The target was a tail fiber domain-containing protein from Enterobacterales.

Target sequence: IRQEHADRHYFVGGLGNSQFGFYMINKSRTANGTDANAYLQNDGTWVCGGNGSFNDVYIRSDRRSKRNIRKIERALDKLDRIEGVLYEIQVCDRYEQSGGLIAQDVQNVQPELVTVDHNDQSGEPRLRLNYNGVIGMLVEAVKELR

Starting minibinder sequence: GALSAEEREEIDVERARLLIVVRFGFPNGVDAVPPLPGGPSPKELVAEAKRVIAEYDALMAAGDDSPAAQARLRELKQEMAALEEQLQRLLNQ

Predicted structure:
């Protein structure tokens, strides 16, 4: 069921041969919102243009779903080459306070944890970082400190 | 002028349809999409779509209700629809 709004157009459906999604577009005469999207890619990946907000997140991690398992080596040395930082991050047309790691820095020491995000609205690919892998690196680093 | 409220809404819907394609339709970048046979490049089509949307937005911000402005809005509807169709053909290759 479509819900109309004086300030927004709402669309649900396919876009090309690779997306099925939700698209909110501000009417040209309004200034009280930001265009927004969320969609399912044809490989099953869920993509959000904005932030996710969840009560909790469970990541599937059963051993039977994994292969080529190997330990992260020299974890302390790798951590010495990256910094935990605070920053403002761009969300649509605004910046929000955030923090974390810089994907390029992690790529230099553990490239397996970094992938290219082709879904960036800038029209240029951008890097994504798998923070679950960073947790693994921290586990090994703590063990090396002993 | 001559444009009804309903017709103005239809033009704004066409803008929104084109904007969706321009902003969200190229998840792997516009350069990853092959051009249509004998047609302009995808990058050129996106650039033209952005120019047309910007002209529409400027007319709407100016609030010009003259017959010339209304005639231009009708032309822009057709231009946006044609660009959307071409971009959708690119995305459906």

All structures were computed rather than measured, as was every judgment of whether a change strengthened binding, weakened it or left it alone.

The first trial, E9R+N92L, was predicted to bind far more weakly than the starting design, which remained the template (the best design so far). Binder E9, in helix 1, had formed a salt bridge with target K27, while N92 in helix 3 only grazed target G16 and N17. The variant could not be placed reliably on the target. An arginine facing a lysine would turn attraction into repulsion, a plausible cause, although the two swaps were not separated.

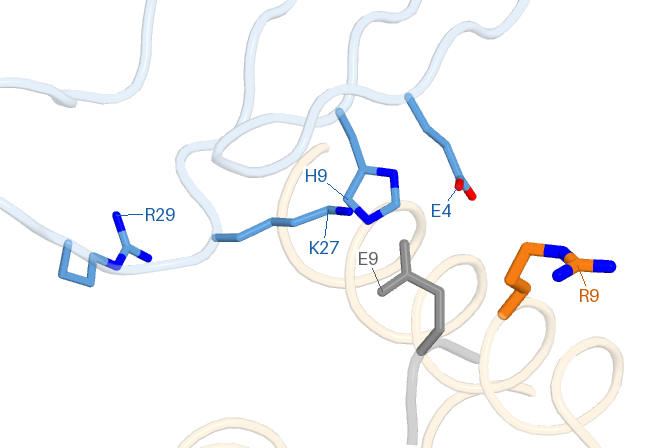
E9R near target E4, H9, K27 and R29, with the old side chain in gray, the new one in orange and the target's residues in blue. Here and below, any dashes link polar atoms that lie close in one sampled model; some don't hold up in repeat predictions, and the text doesn't count them.

L19F+F24M, both in helix 1, left predicted binding about the same and was not kept. F19 rested against target I25, which the leucine had hardly reached. M24 retained the backbone hydrogen bond to target Q19 and the packing on Y23 and N37, exchanging Q121 for Y39. Elsewhere, binder R15 lost its contacts with target N26 and S28, and binder R23 its salt bridge with target D35. Gains and losses may have cancelled.

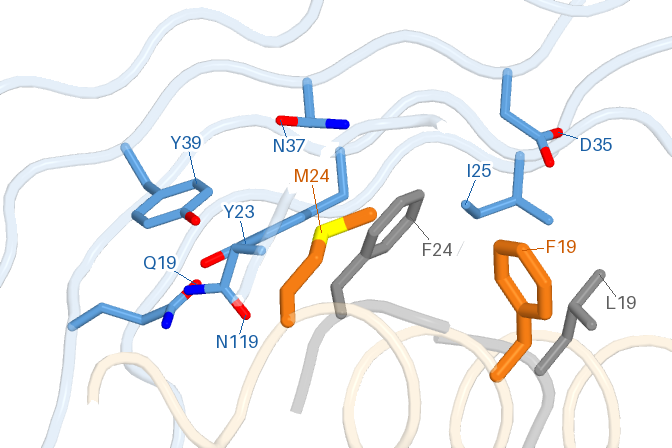
F24M+L19F with target Q19, Y23, I25, D35, N37 and Y39.

R8L+F24Y was predicted to bind more tightly and became the template. Position 8 in helix 1 made no lasting contact with the target as either residue. Y24 preserved the backbone hydrogen bond to target Q19 and the packing on Y23 and N37, and added a hydrogen bond to N37. Binder L19 and L91 also settled against target I25 and L15, respectively, while binder R15 lost its hold. A ring with a hydroxyl suits this partly aromatic, partly polar patch, making tyrosine the likelier contributor, though it was not tested alone.

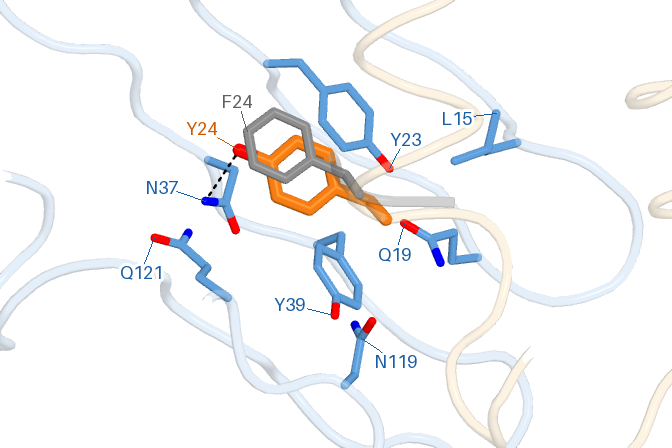
F24Y with target L15, Q19, Y23, N37, Y39 and Q121.

G29T+M60Y made no appreciable difference to predicted binding, and the template stood. In the loop after helix 1, T29 merely brushed target H118 and N119, much as the glycine had brushed H118. In helix 2, Y60 lay against target S28 and R29 just as the methionine had, suggesting that either large side chain could cover this polar loop.

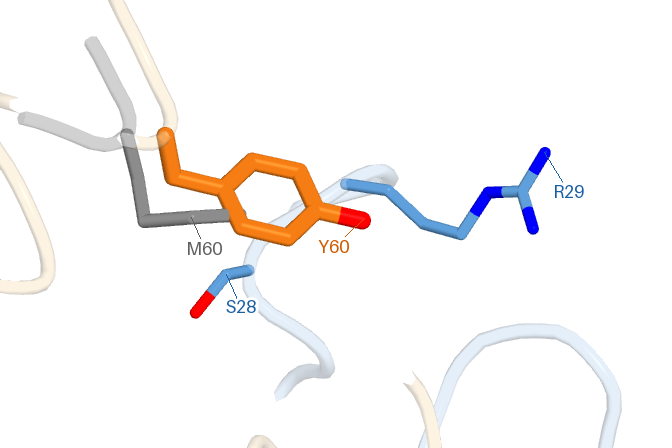
M60Y beside target S28 and R29.

L91M was expected to neither help nor hurt and was set aside. Both residues, near the end of helix 3, packed against target L15 and G16 and made a backbone-to-backbone hydrogen bond with target N17. That bond needs no particular side chain, and the similarly hydrophobic methionine apparently served as well as leucine.

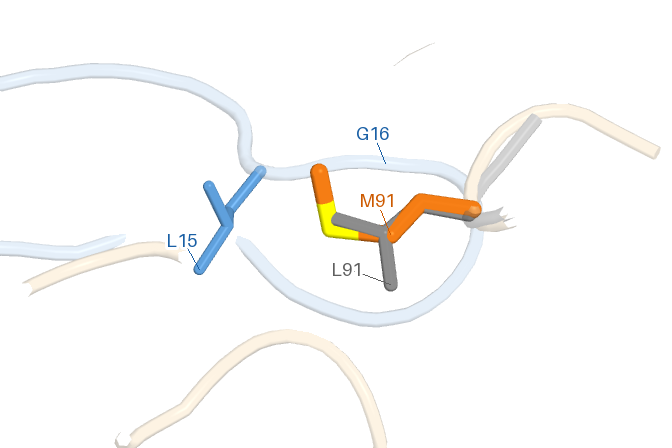
L91M beside target L15 and G16.

D12E+Y24I was predicted to bind much worse, so the template was retained. Binder D12, in helix 1, had hydrogen-bonded to target H9 and to both the side chain and backbone of S28. Glutamate keeps the charge but may reach too far for those bonds, while isoleucine lacks the ring and hydroxyl that Y24 presented to target Y23 and N37. No dependable binding arrangement emerged, and either swap could have been responsible.

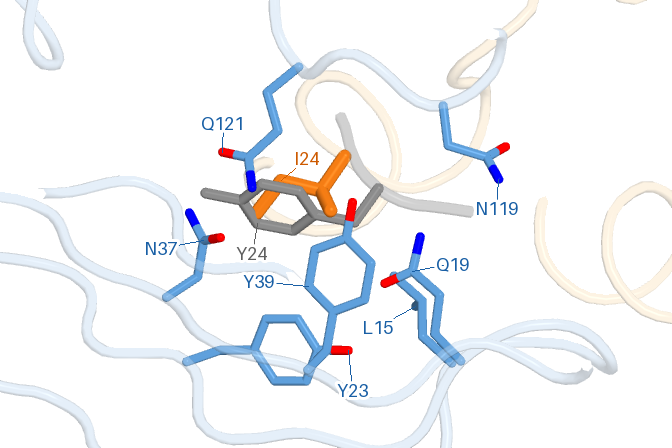
Y24I with target L15, Q19, Y23, N37, Y39 and Q121.

The next trial, L19Q+Y24F, was expected to hurt binding and was dropped. Q19 of the binder still lay on target I25 and gained a hydrogen bond to D35. F24 packed against target Y23, D35, A36 and N37 but no longer hydrogen-bonded to N37, and binder D12 lost a hydrogen bond to target S28. The result was consistent with a useful hydroxyl at position 24, although placing a polar glutamine against isoleucine could also have been costly.

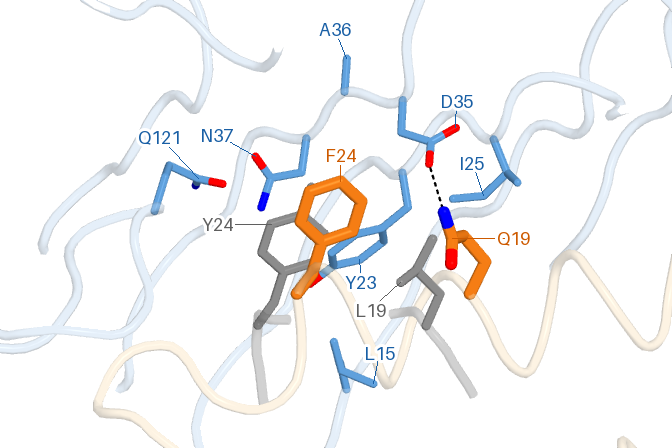
Y24F+L19Q with target L15, Y23, I25, D35, A36 and N37.

R17A+Y56L was predicted to bind more weakly, leaving the template unchanged. Binder R17, in helix 1, had packed against target F11, and Y56 in helix 2 had lightly touched target S28. Neither replacement kept a stable contact, and binder D12 lost its hydrogen bond to target H9. Arginine's long side chain can cover an aromatic ring that alanine cannot reach, which may explain part of the decline.

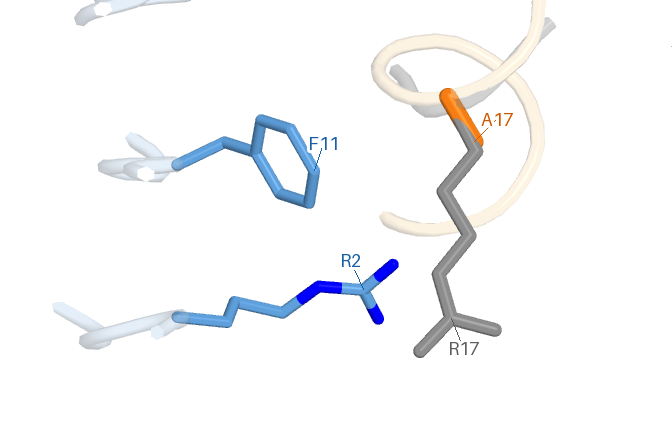
R17A with target R2 and F11.

I20A was expected to hurt greatly and was not adopted. This helix 1 isoleucine had sat among target F11, L15, Y23 and I25, whereas alanine reached only I25. Binder L19 and L91 also lost their packing on target I25 and L15, respectively. As a single swap, it showed directly how much the prediction depended on I20, most likely because that side chain filled the center of a hydrophobic patch.

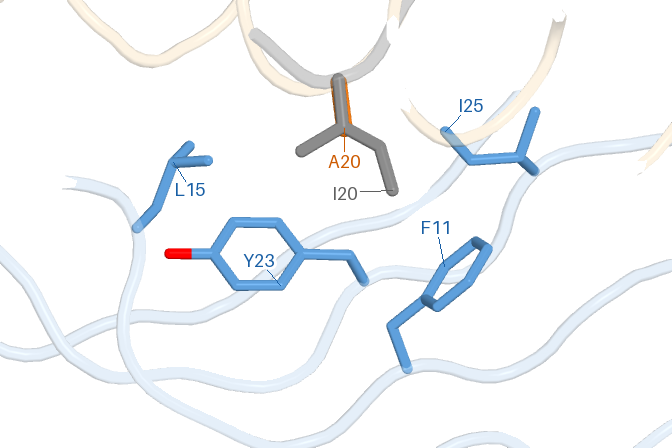
I20A among target F11, L15, Y23 and I25.

With A16M+Q88E, predicted binding was far weaker, and both swaps were discarded. Binder A16, in helix 1, had fitted against target H9, F11 and I25. Methionine kept H9 and I25 but lost F11, as did the neighboring binder R17. In helix 3, E88 gave up the faint contact that glutamine had made with target L15 and G16. The longer side chain at 16 may have pushed the helix off F11, though a cost from Q88E could not be excluded.

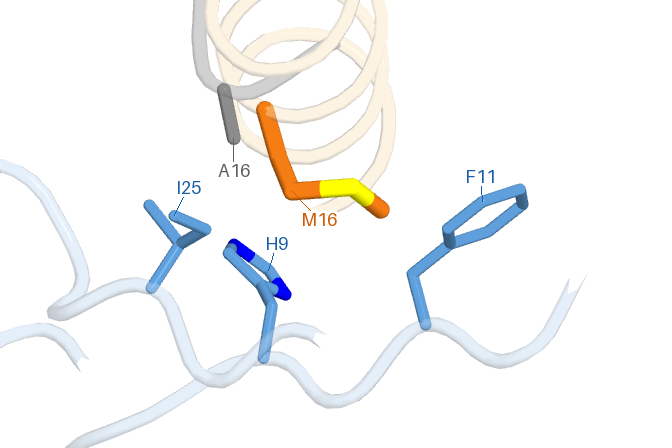
A16M against target H9, F11 and I25.

R15Q+M60T was predicted to bind worse and did not replace the template. Position 15 in helix 1 was marginal in both forms, with arginine skimming target I25, N26 and S28 and glutamine skimming R29. T60 lost the methionine's packing on target S28 and R29. Since tyrosine had been tolerated there, threonine may simply have been too short, although R15Q could have contributed.

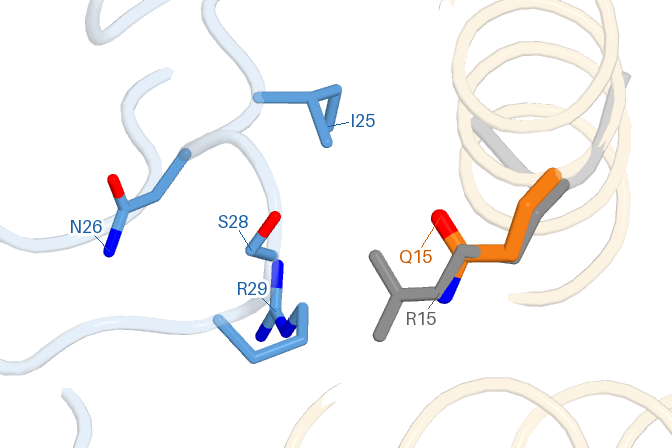
R15Q near target I25, N26, S28 and R29.

A16D+Q88T was also rejected, being predicted to bind much more weakly. D16 stayed against target F11 and I25 and formed a hydrogen bond to H9 and a salt bridge with R29, while T88 had no persistent contact. Binder D12 gained a salt bridge with target R29 but lost its hydrogen bonds to H9 and S28. The new polar contacts probably could not repay that loss and the cost of pressing a larger, charged group against hydrophobic residues.

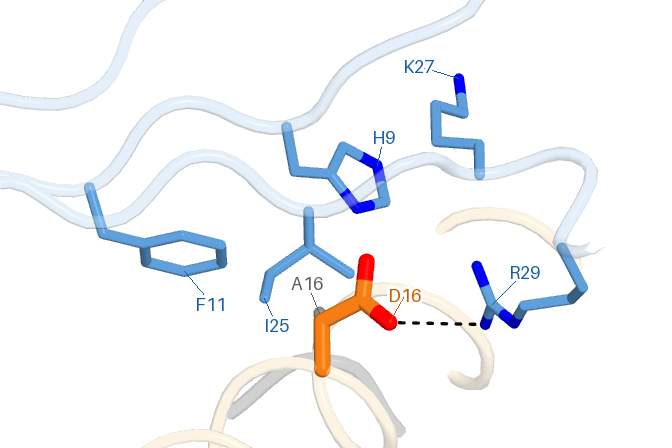
A16D with target H9, F11, I25, K27 and R29.

D12W+L91S was expected to weaken binding severely and was not carried forward. Its position on the target was too uncertain to assign contacts. Bulky tryptophan could hardly reproduce the aspartate's hydrogen bonds to target H9 and S28, and serine removed the hydrophobic side chain that had covered target L15. Both substitutions tried at position 12 had thus fared badly, each alongside another swap.

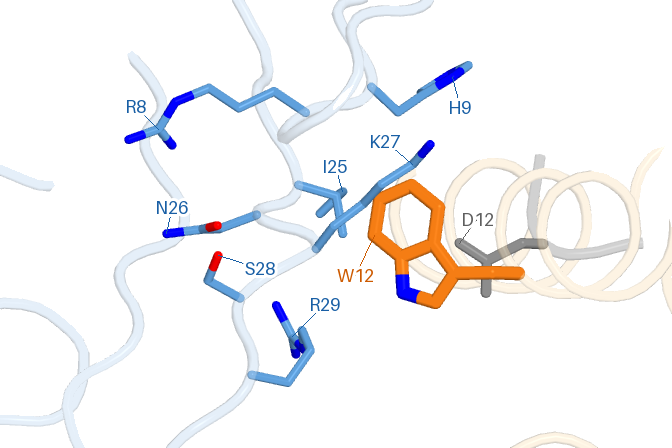
D12W with target H9, I25, N26, K27, S28 and R29.

For A16L+G25Y, the prediction was far weaker binding with no trustworthy placement, and the template again held. Leucine added bulk where alanine had met target H9, F11 and I25, and tyrosine replaced a glycine at the end of helix 1 that lay just within reach of target L15 and S18. Crowding was plausible at either site. Methionine, aspartate and leucine at 16 together suggested room for only a small residue, though none was tested alone.

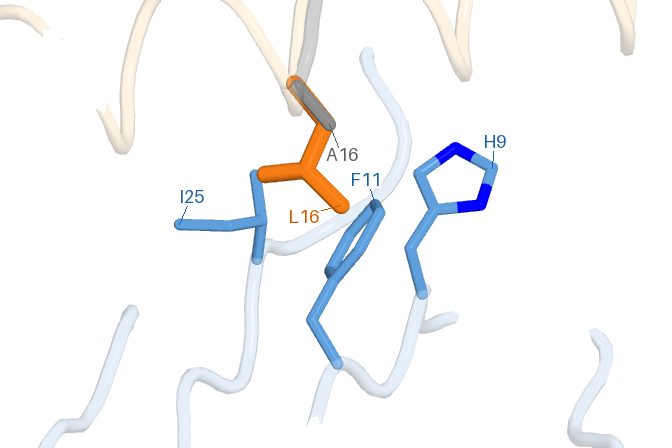
A16L, laid onto the earlier design's pose, with target H9, F11 and I25.

E9D+V13R, both in helix 1, was predicted to bind better and became the new template. D9 kept the salt bridge with target K27 but not the one that E9 had made with R29 in the preceding template. Where valine had scarcely reached target H9 and F11, R13 packed against both and hydrogen-bonded to the backbone of Y10. Binder Y24 also gained a backbone hydrogen bond to target N119. Arginine's reach offered the readiest explanation, but the swaps were not separated.

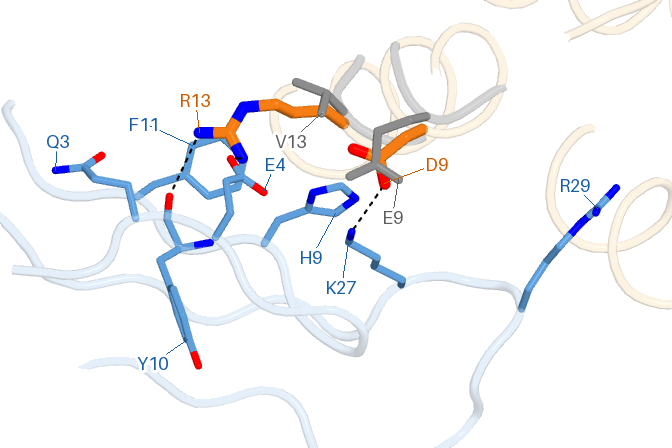
V13R+E9D with target E4, H9, Y10, F11, K27 and R29.

V21F was expected to help as well and was kept. Both side chains, in helix 1, packed against target L15, and the larger ring probably covered it more fully. Binder E10 gained a salt bridge with target R2, although binder R13 also came close to that like charge and binder L19 lost its packing on target I25. The swap accounted for the gain, but the contacts did not settle how.

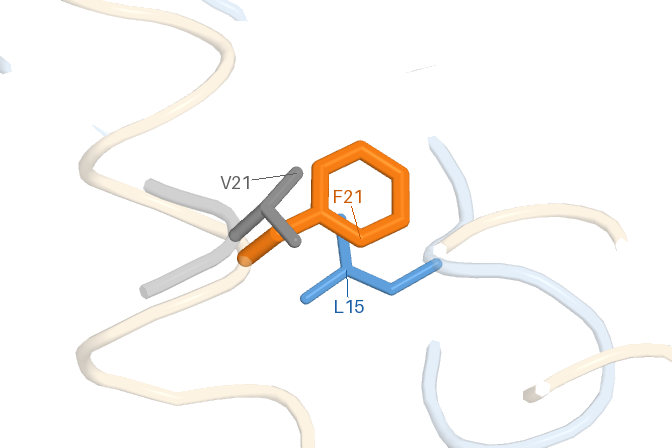
V21F against target L15.

This design was the best overall, carrying R8L+E9D+V13R+V21F+F24Y. It was predicted to bind far more tightly than the starting design, with a confidently modelled interface.

Final sequence: GALSAEELDEIDRERARLLIFVRYGFPNGVDAVPPLPGGPSPKELVAEAKRVIAEYDALMAAGDDSPAAQARLRELKQEMAALEEQLQRLLNQ

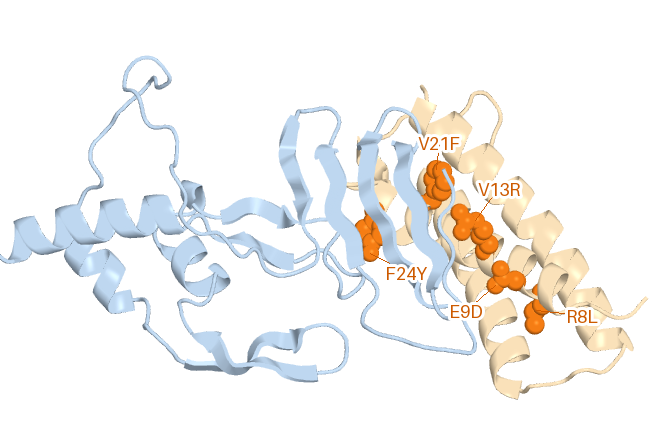
The final complex, with the target in pale blue, the binder in pale orange and the side chains that differ from the start as orange spheres.

The predictions favored a binder whose first helix covered the hydrophobic patch of target F11, L15, Y23 and I25, with isoleucine at 20 and phenylalanine at 21. These were the two preferences established by single swaps. Paired swaps pointed to a small alanine at 16, arginines at 13 and 17 lying against target F11, and tyrosine at 24 to pack on target Y23 and hydrogen-bond to N37. At the polar edge, they favored aspartate at 12 for target H9 and S28, and an acidic residue at 9 facing target K27. Outside helix 1, methionine or tyrosine suited position 60 beside target R29, and leucine or methionine suited position 91 against target L15. The predictions argued against shrinking I20 and, less directly, against bulk or charge at 16, larger residues at 12, a positive charge at 9, and short side chains at 17 or 60.